Interviewer: What surface does this nanobody cover on its target, a DUF2624 domain-containing protein from Bacillus sp. M6-12? Here are the sequences, numbered sequentially rather than by an antibody scheme.

Target: MPFCKETGLGSFPFPNFLLFQFTAKQLSHMLKKRRDRMKLYEMMINHKLNRIQAGELKEIARQYGISIEYSQAEKISKILNGKNINIFDKRQRDGVIKQVSIILGNETAAQIESIFLSLTNT

Starting nanobody: QVQLQESGGGLVQPGGSLRLSCAASGSTAGIVVMGWYRQVPGKERELVATIFFSGSQVFADSARGRFTISRGNAKNTVYLQMNNLKPEDTAVYYCWSDSLLPGFRQTWGQGTQVTVSS

Predicted structure:
């Protein structure tokens, strides 16, 4: 069965798939539906974290009112890079937050988790 | 709220080039995707190009190889470089942006006309 049927997104595998092997038509369709939009968001965030650089991490944190040193951002990026972490999985997220608290302290790590949960309604 | 300001449209001969710009202002911290749609009168608007803040890009088949999309470093600005333009590229081009988060809506620019005519 050709995948490119007008509604061919139904059996499409998402886990471990390269983030944007979608055609423009498929992406446009996904952007119209709330559940598919959230899936795209999750995929994009996980992909970004897997490859995030220290400078990017520091700047993102600053945008949310969290000041971190570059050396701290380097340590955090190493926790995230190449690990294929699903930050939307509570057990994996708890592990990341624990490691972040060692680097940034409990208060800041709790702040980061609170921001994440608020933004994602999780 | 996010506001999008487009520029760069116009009249060009076949084979020519145009660069469209879109600047986002307002509450832009949550934007995770920006891009361009186009619409020919009487037809549905269609996705032309997107860029996600992760760096991933998606292009319509009609644009692949001729158009490029890029994002300004410290600015919430997206550029669409359109090369080797053809009459069938004539359309109103709309910038759009999205946070993809629940409770947030897509934001659209007012549109800029691109006309490719000899």
């Amino acid at each position: 069965m050709p995948f490119c049927k007008e509604t061919g997104l139904g059996s499409f595998p998402f886990p471990n798939f390269l983030l944007f092997q979608f055609t423009a038509k498929q992406l446009s369709h996904m952007l119209k539906k709330r559940r598919d939009r959230m899936k795209l968001y999750e995929m994009m965030i996980n992909h970004k974290l897997n490859r995030i650089q220290a400078g990017e991490l520091k700047e993102i944190a600053r945008q949310y009112g969290i000041s971190i040193e570059y050396s701290q951002a380097e340590k955090i990026s190493k926790i995230l890079n190449g690990k294929n972490i699903n930050i939307f999985d509570k057990r994996q997220r708890d592990g990341v937050i624990k490691q972040v608290s060692i680097i940034l302290g409990n208060e800041t790590a709790a702040q980061i988790e609170s921001i994440f949960l608020s933004l994602t309604n999780t | 709220q996010v506001q999008l300001q487009e520029s760069g449209g116009g009249l060009v001969q076949p084979g020519g080039s145009l660069r469209l710009s879109c600047a986002a202002s307002g509450s832009t911290a949550g934007i995770v995707v920006m891009g361009w749609y186009r619409q020919v009168p009487g037809k549905e608007r269609e996705l032309v190009a997107t860029i996600f803040f992760s760096g991933s890009q998606v292009f319509a088949d009609s644009a692949r190889g001729r158009f490029t999309i890029s994002r300004g470093n410290a600015k919430n600005t997206v550029y669409l470089q359109m090369n080797n333009l053809k009459p069938e590229d004539t359309a109103v081009y709309y910038c759009w942006s999205d946070s993809l988060l629940p409770g947030f809506r897509q934001t659209w620019g007012q549109g800029t006309q691109v006309t490719v005519s000899s």

Designer: It covers a largely helical face with hydrophobic and basic side chains. The binder's CDR2 loop lies against target residues F20, L27, M44 and K48, and CDR3 against R37, M38, L40 and Y41. All structures and binding effects here are computed, and may be mistaken. Each round modifies the parent, meaning the best design so far.

Interviewer: The first substitution is L101->S, in CDR3. What does it do?

Designer: The leucine rests against the target's Y41. Replacing it is predicted to diminish binding sharply, and the variant has no reliable placement. In this version of the loop, a small polar serine probably cannot make up for the lost hydrophobic contact.

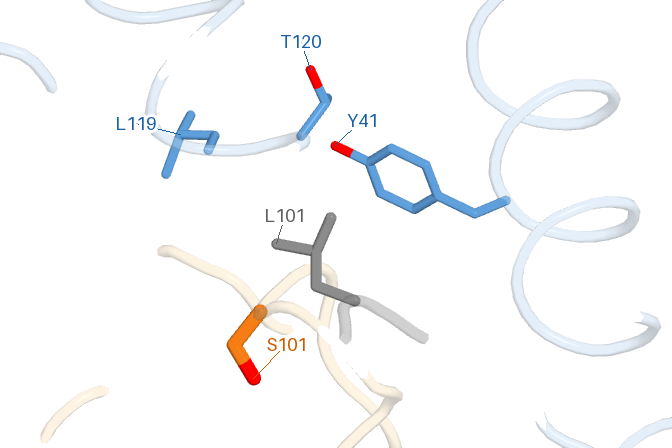
L101->S overlaid on the parent's pose near Y41, L119 and T120, with the old side chain gray, the new one orange and target residues blue. Here and below, any dashes link polar atoms that lie close in one sampled model; the description keeps to bonds found in a majority of the models.

Interviewer: What about D98->G, L101->I and P102->D together?

Designer: In CDR3, D98 forms a salt bridge with the target's R37, L101 meets Y41, and P102 meets M38. The combination is expected to hurt badly, leaving the binding mode uncertain. Losing both a charge pair and proline's rigidity could unsettle the loop.

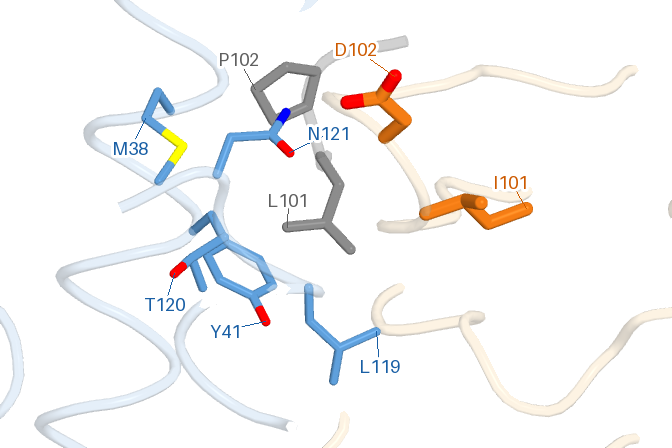
L101->I and P102->D overlaid on the parent's pose near M38 and Y41.

Interviewer: And S54->D, V58->F and L100->R?

Designer: In CDR2, S54 touches the target's M44 and K48, and V58 touches A24 and L27. CDR3's L100 lies against L40 and Y41. A steep loss of binding is predicted, with no dependable arrangement. Phenylalanine may crowd its site, or arginine may suit hydrophobic neighbours poorly, but the effects cannot be separated.

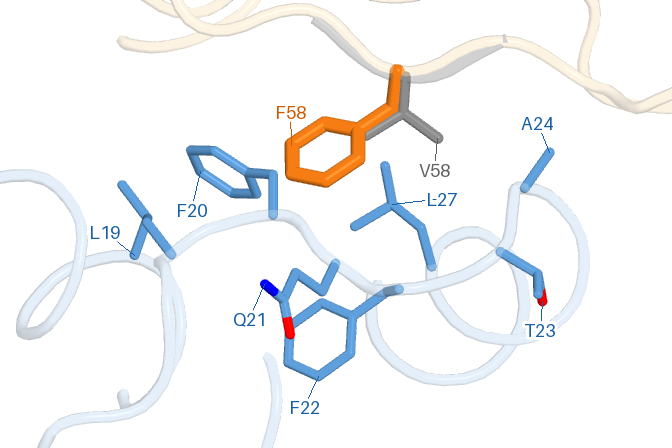
V58->F overlaid on the parent's pose near F20, A24 and L27.

Interviewer: How does F53->V fare alone?

Designer: This CDR2 ring contacts the target's M44, I45 and K48, and its backbone hydrogen-bonds to K48. Valine is expected to hurt greatly, and the complex becomes uncertain. Although hydrophobic, it is probably too short to span that patch.

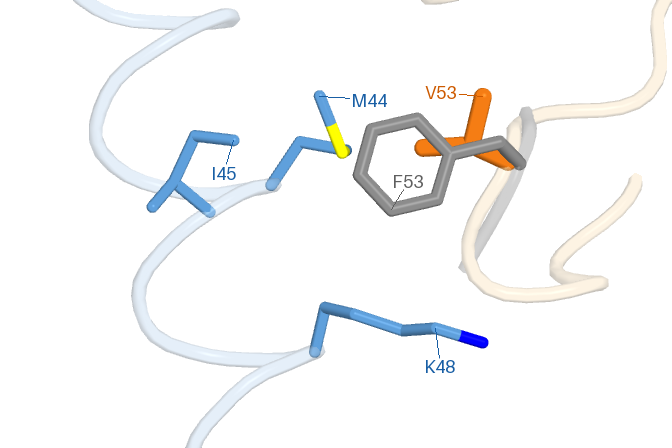
F53->V overlaid on the parent's pose near M44, I45 and K48.

Interviewer: Suppose we take F104->R, in CDR3.

Designer: F104 hydrogen-bonds to the target's R37 through its backbone. Arginine is predicted to diminish binding severely, with no trustworthy placement. A backbone bond does not explain this, though extra positive charge may be unwelcome near a basic surface.

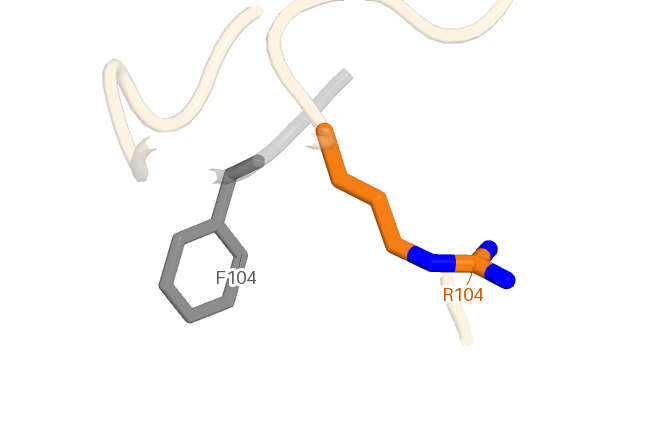
F104->R overlaid on the parent's pose, with no target residue near enough to draw.

Interviewer: What follows from S56->L, D98->A and L101->S?

Designer: CDR2's S56 touches the target's F20, while D98 pairs with R37 and L101 meets Y41. The trio is expected to hurt heavily, and its position is unresolved. L101->S alone was already costly in this parent, so we learn little about the other two.

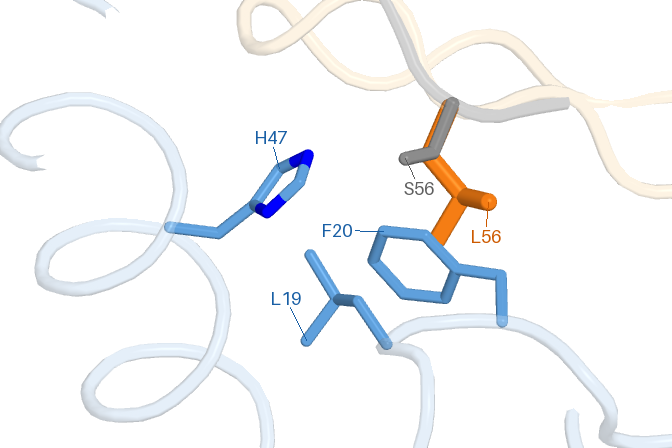
S56->L overlaid on the parent's pose near L19, F20 and H47.

Interviewer: What if S56->F comes with D98->W?

Designer: These replace the serine beside the target's F20 and the aspartate paired with R37. Binding is predicted to diminish, and no clear arrangement emerges. Tryptophan can stack against arginine, but it is bulky and cannot form a salt bridge, which may contribute.

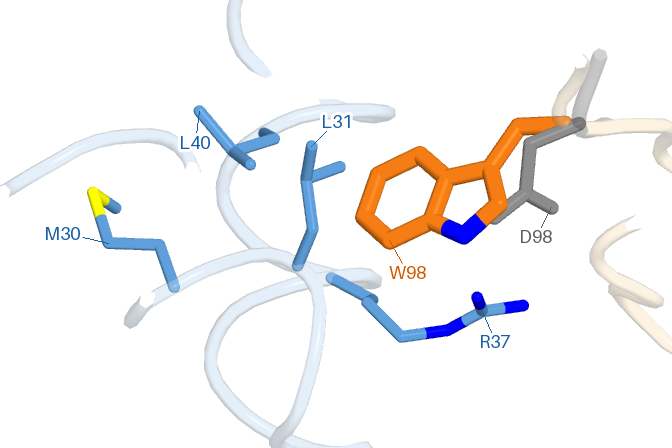
D98->W overlaid on the parent's pose near L31, R37 and L40.

Interviewer: And F53->M with D98->W?

Designer: F53 covers the target's M44, I45 and K48, and D98 holds R37. This pair is also expected to hurt, with the placement in doubt. Flexible methionine may fit less well than a flat ring, though the missing charge could equally be responsible.

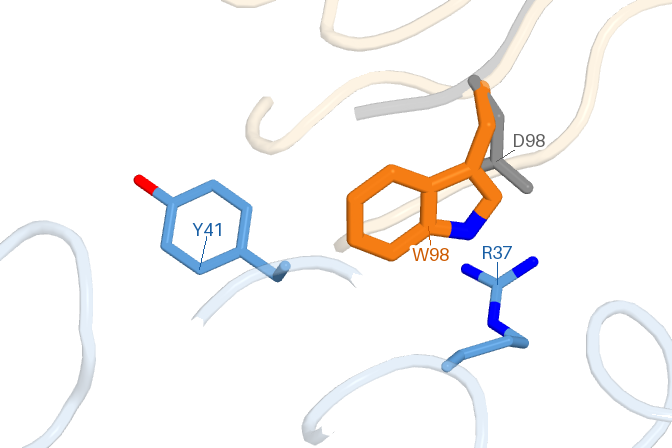
D98->W overlaid on the parent's pose near R37 and Y41.

Interviewer: What does Q106->E do, in CDR3?

Designer: The glutamine only grazes the target's L31 and R37. Glutamate is predicted to boost binding, so this becomes the parent. E106 makes no persistent contact, while the binder's F53 picks up the target's I60 and its framework L47 leaves S28. The contacts offer no clear explanation, but attraction to the basic surface is plausible.

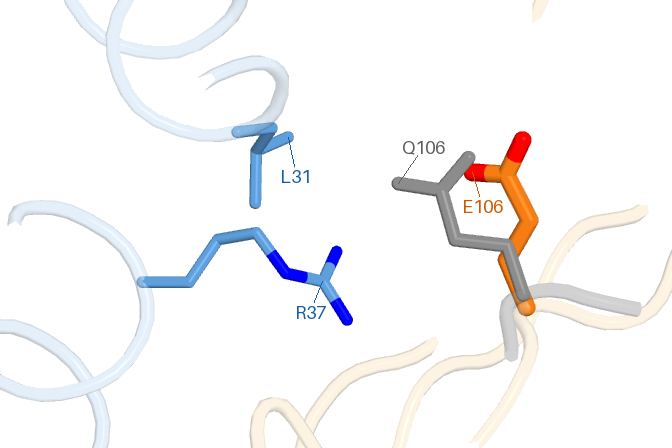
Q106->E near L31 and R37.

Interviewer: How about L100->M and P102->G?

Designer: L100 now lies against the target's R37, L40 and Y41, and P102 just brushes M38. Together the substitutions are expected to hurt a great deal, leaving no credible placement. Trading proline for glycine may loosen the loop too much.

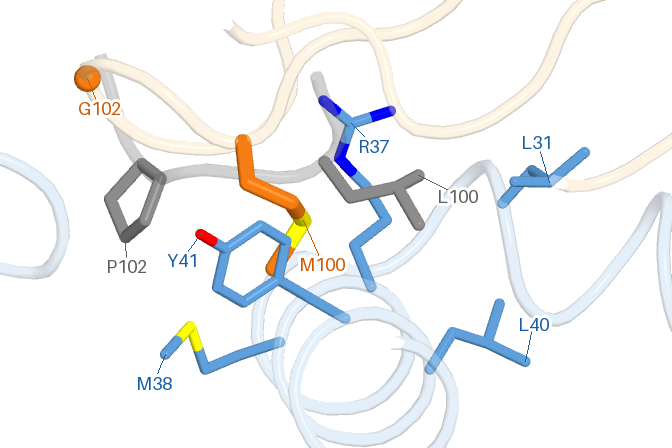
L100->M and P102->G overlaid on the parent's pose near R37, M38, L40 and Y41.

Interviewer: Now take V32->I and S54->D.

Designer: V32, in CDR1, touches the target's Y41 and M44. S54 contacts M44, H47 and K48, with a backbone hydrogen bond to R51. The pair is expected to help and is carried forward. The binder shifts, with I32 keeping valine's partners and D54 touching M44 and hydrogen-bonding to H47. The binder's F52 gains L40, and F53 regains I45 but loses I60 and its bond to K48. Fuller packing or the new hydrogen bond could be responsible.

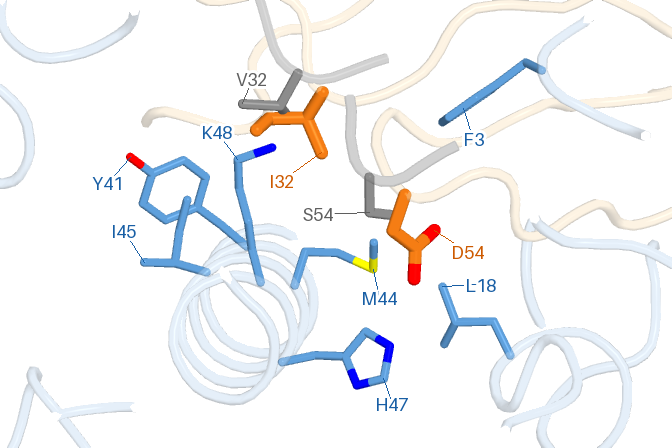
V32->I and S54->D near Y41, M44, H47 and K48.

Interviewer: What happens with L100->M and F104->A?

Designer: L100 sits against the target's L40 and Y41, and F104 skims R37. They are predicted to diminish binding drastically, with the complex poorly defined. Such modest contacts hardly explain it; perhaps this version of CDR3 needs one of those side chains for its shape.

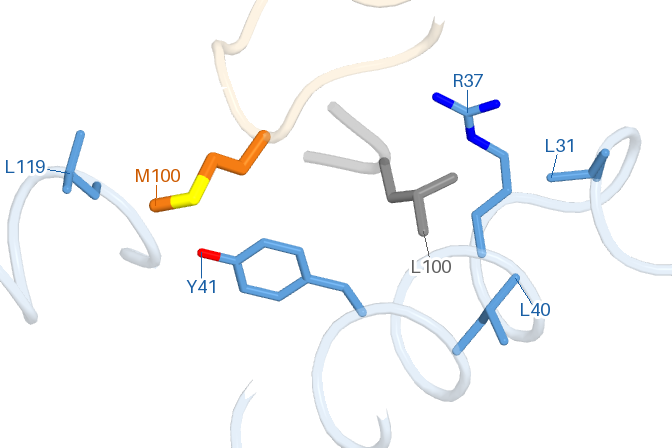
L100->M overlaid on the parent's pose near R37, L40 and Y41.

Interviewer: And Q57->L with F59->R, in CDR2?

Designer: Q57 lightly touches the target's C4 and L19, and F59 does the same with A24. Predicted binding is essentially unchanged, so the parent stays. L57 has no lasting partner, R59 still grazes A24, and the binder's I32 loses M44. Both substituted positions seem too peripheral to matter much.

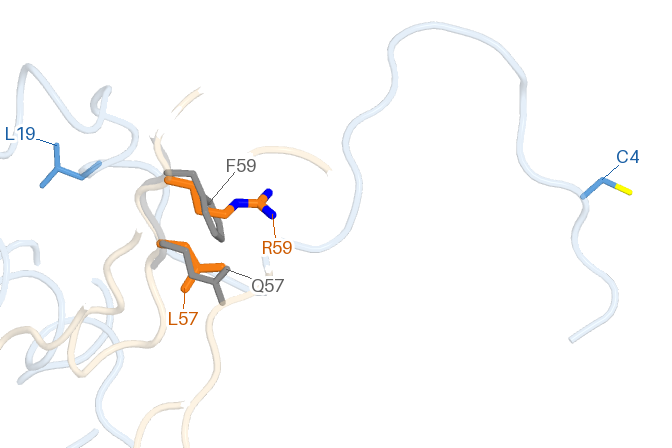
Q57->L and F59->R, with target residues C4 and L19.

Interviewer: What comes of D54->Y?

Designer: The aspartate touches the target's M44 and hydrogen-bonds to H47. Tyrosine is expected to hurt. It contacts M44, H47 and K48 but lacks that bond, and the binder shifts. Its S56 gains F20, while F53 loses M44 and I45, so the bulky ring may be displacing a more useful neighbour.

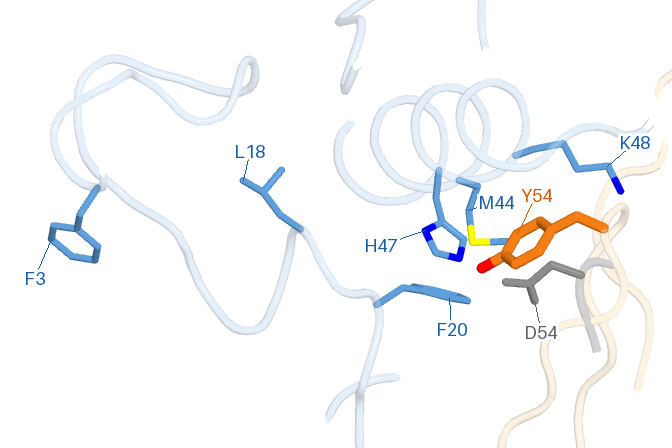
D54->Y near M44, H47 and K48.

Interviewer: Consider L100->M, L101->S and G103->N, all in CDR3.

Designer: L100 contacts the target's L40 and Y41, L101 contacts Y41 and T120, and G103 has no regular partner. The set is predicted to boost binding greatly and becomes the parent. In a shifted pose, M100 reaches M38, Y41, E42, F88 and T120, and its backbone hydrogen-bonds to that of N121. S101 touches L119 and hydrogen-bonds to the backbones of S118 and L119. N103 has no stable contact. The binder's V33 gains Y41, while L47 leaves A24 and L27.

L100->M and L101->S both appeared in losing designs, so context evidently matters. The loop may now adopt a shape that pairs with the target's C-terminal end, but no single substitution can take the credit.

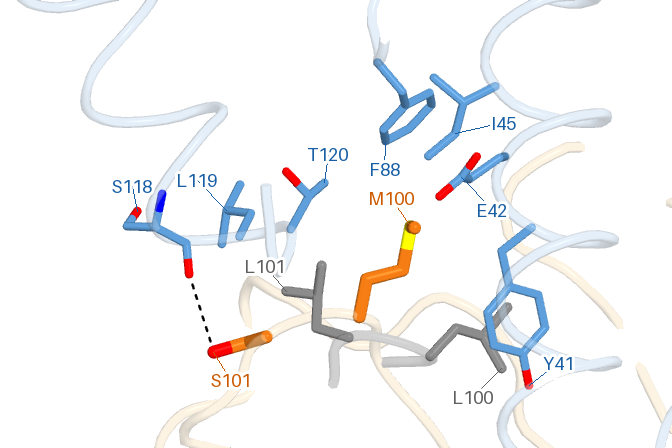
L100->M and L101->S near Y41, F88, L119 and T120, with the old binder overlaid on the new pose.

Interviewer: What about S99->G and F104->A?

Designer: Both CDR3 residues brush the target's R34, and S99 also grazes M38. This is expected to help, and both substitutions are kept. G99 retains those faint contacts, and A104 has no consistent partner. The binder's D98 settles against R37, while I32 loses I45 and S101 loses its bond to S118. Smaller residues may relieve strain in the remodelled loop, which could explain why F104->A fares differently than before.

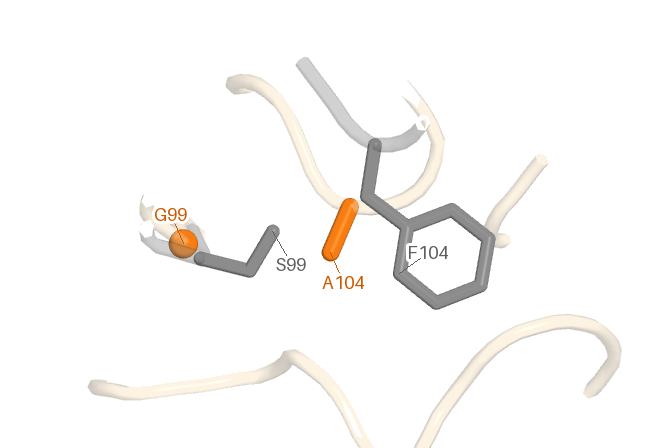
S99->G and F104->A, with no target residue near enough to draw.

Interviewer: How do Q57->N, D98->E and G99->L compare?

Designer: Q57 skims the target's N16 and L19, and G99 skims R34 and M38. D98 pairs with R37 and hydrogen-bonds to Y41. A large drop in binding is predicted. E98 keeps both interactions and adds a salt bridge to R34, while N57 and L99 make only faint contacts. However, the binder's M100 loses M38, though it gains I45, and S101 loses its packing against L119. Longer side chains may distort the loop, outweighing the extra charge pair.

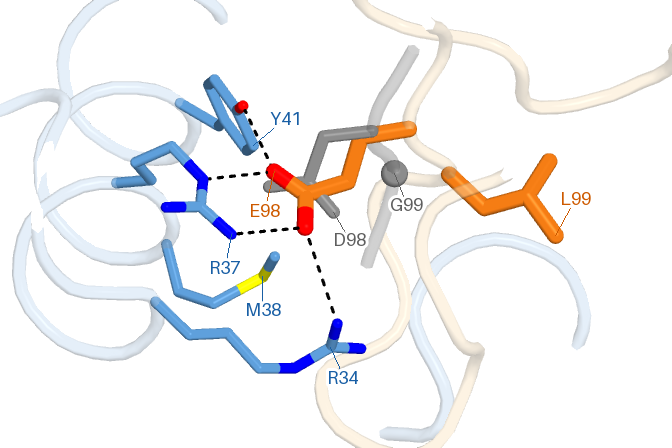
D98->E and G99->L near R34, R37, M38 and Y41.

Interviewer: And F53->Y with S56->D?

Designer: F53 lies across the target's M44, I45 and K48, and S56 now touches L18. The pair is expected to hurt severely, and no placement can be trusted. Both add polarity beside hydrophobic surface, where shedding water is probably costly.

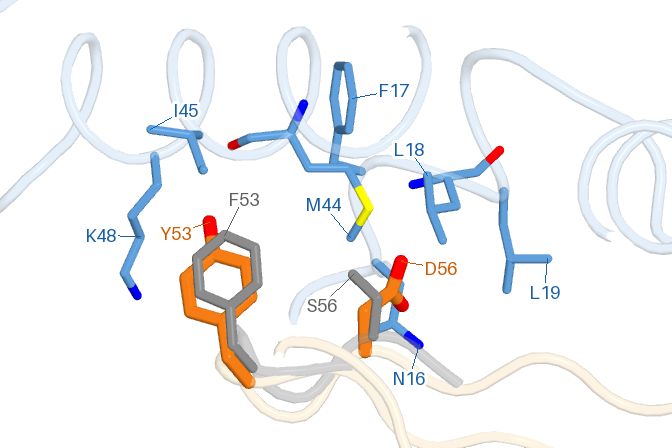
F53->Y and S56->D overlaid on the parent's pose near L18, M44, I45 and K48.

Interviewer: Which design comes out best overall?

Designer: The one carrying V32->I, S54->D, S99->G, L100->M, L101->S, G103->N, F104->A and Q106->E. It is predicted to bind far better than the start, with a confidently modelled interface.

Final nanobody: QVQLQESGGGLVQPGGSLRLSCAASGSTAGIIVMGWYRQVPGKERELVATIFFDGSQVFADSARGRFTISRGNAKNTVYLQMNNLKPEDTAVYYCWSDGMSPNARETWGQGTQVTVSS

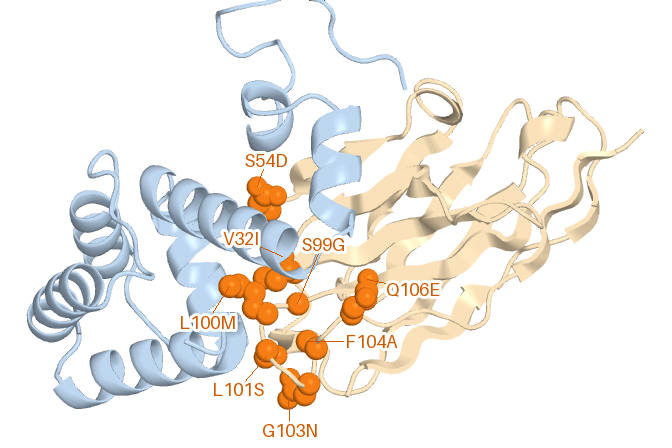
The final complex, with the target pale blue, the binder pale orange and side chains that differ from the start as orange spheres.

Interviewer: So what does this target want from a binder?

Designer: The predictions favor hydrophobic cover around the target's Y41 and M44. The binder's I32 and V33 meet Y41, F52 spans L18, L40, Y41 and M44, and F53 covers M44, I45 and K48. They also favor acidic partners for the target's R37: both D98 and E106 form salt bridges with it in the final model. In CDR3, they favor M100 reaching toward the target's F88 and S101 beside L119, but only as a package with N103, and then small residues at 99 and 104.

They disfavor shrinking F53 and putting tyrosine at 54, and, in the starting loop, arginine at 104 or serine alone at 101. Every design replacing D98, P102 or S56 also fares worse, though always alongside other substitutions, so keeping those is a cautious inference.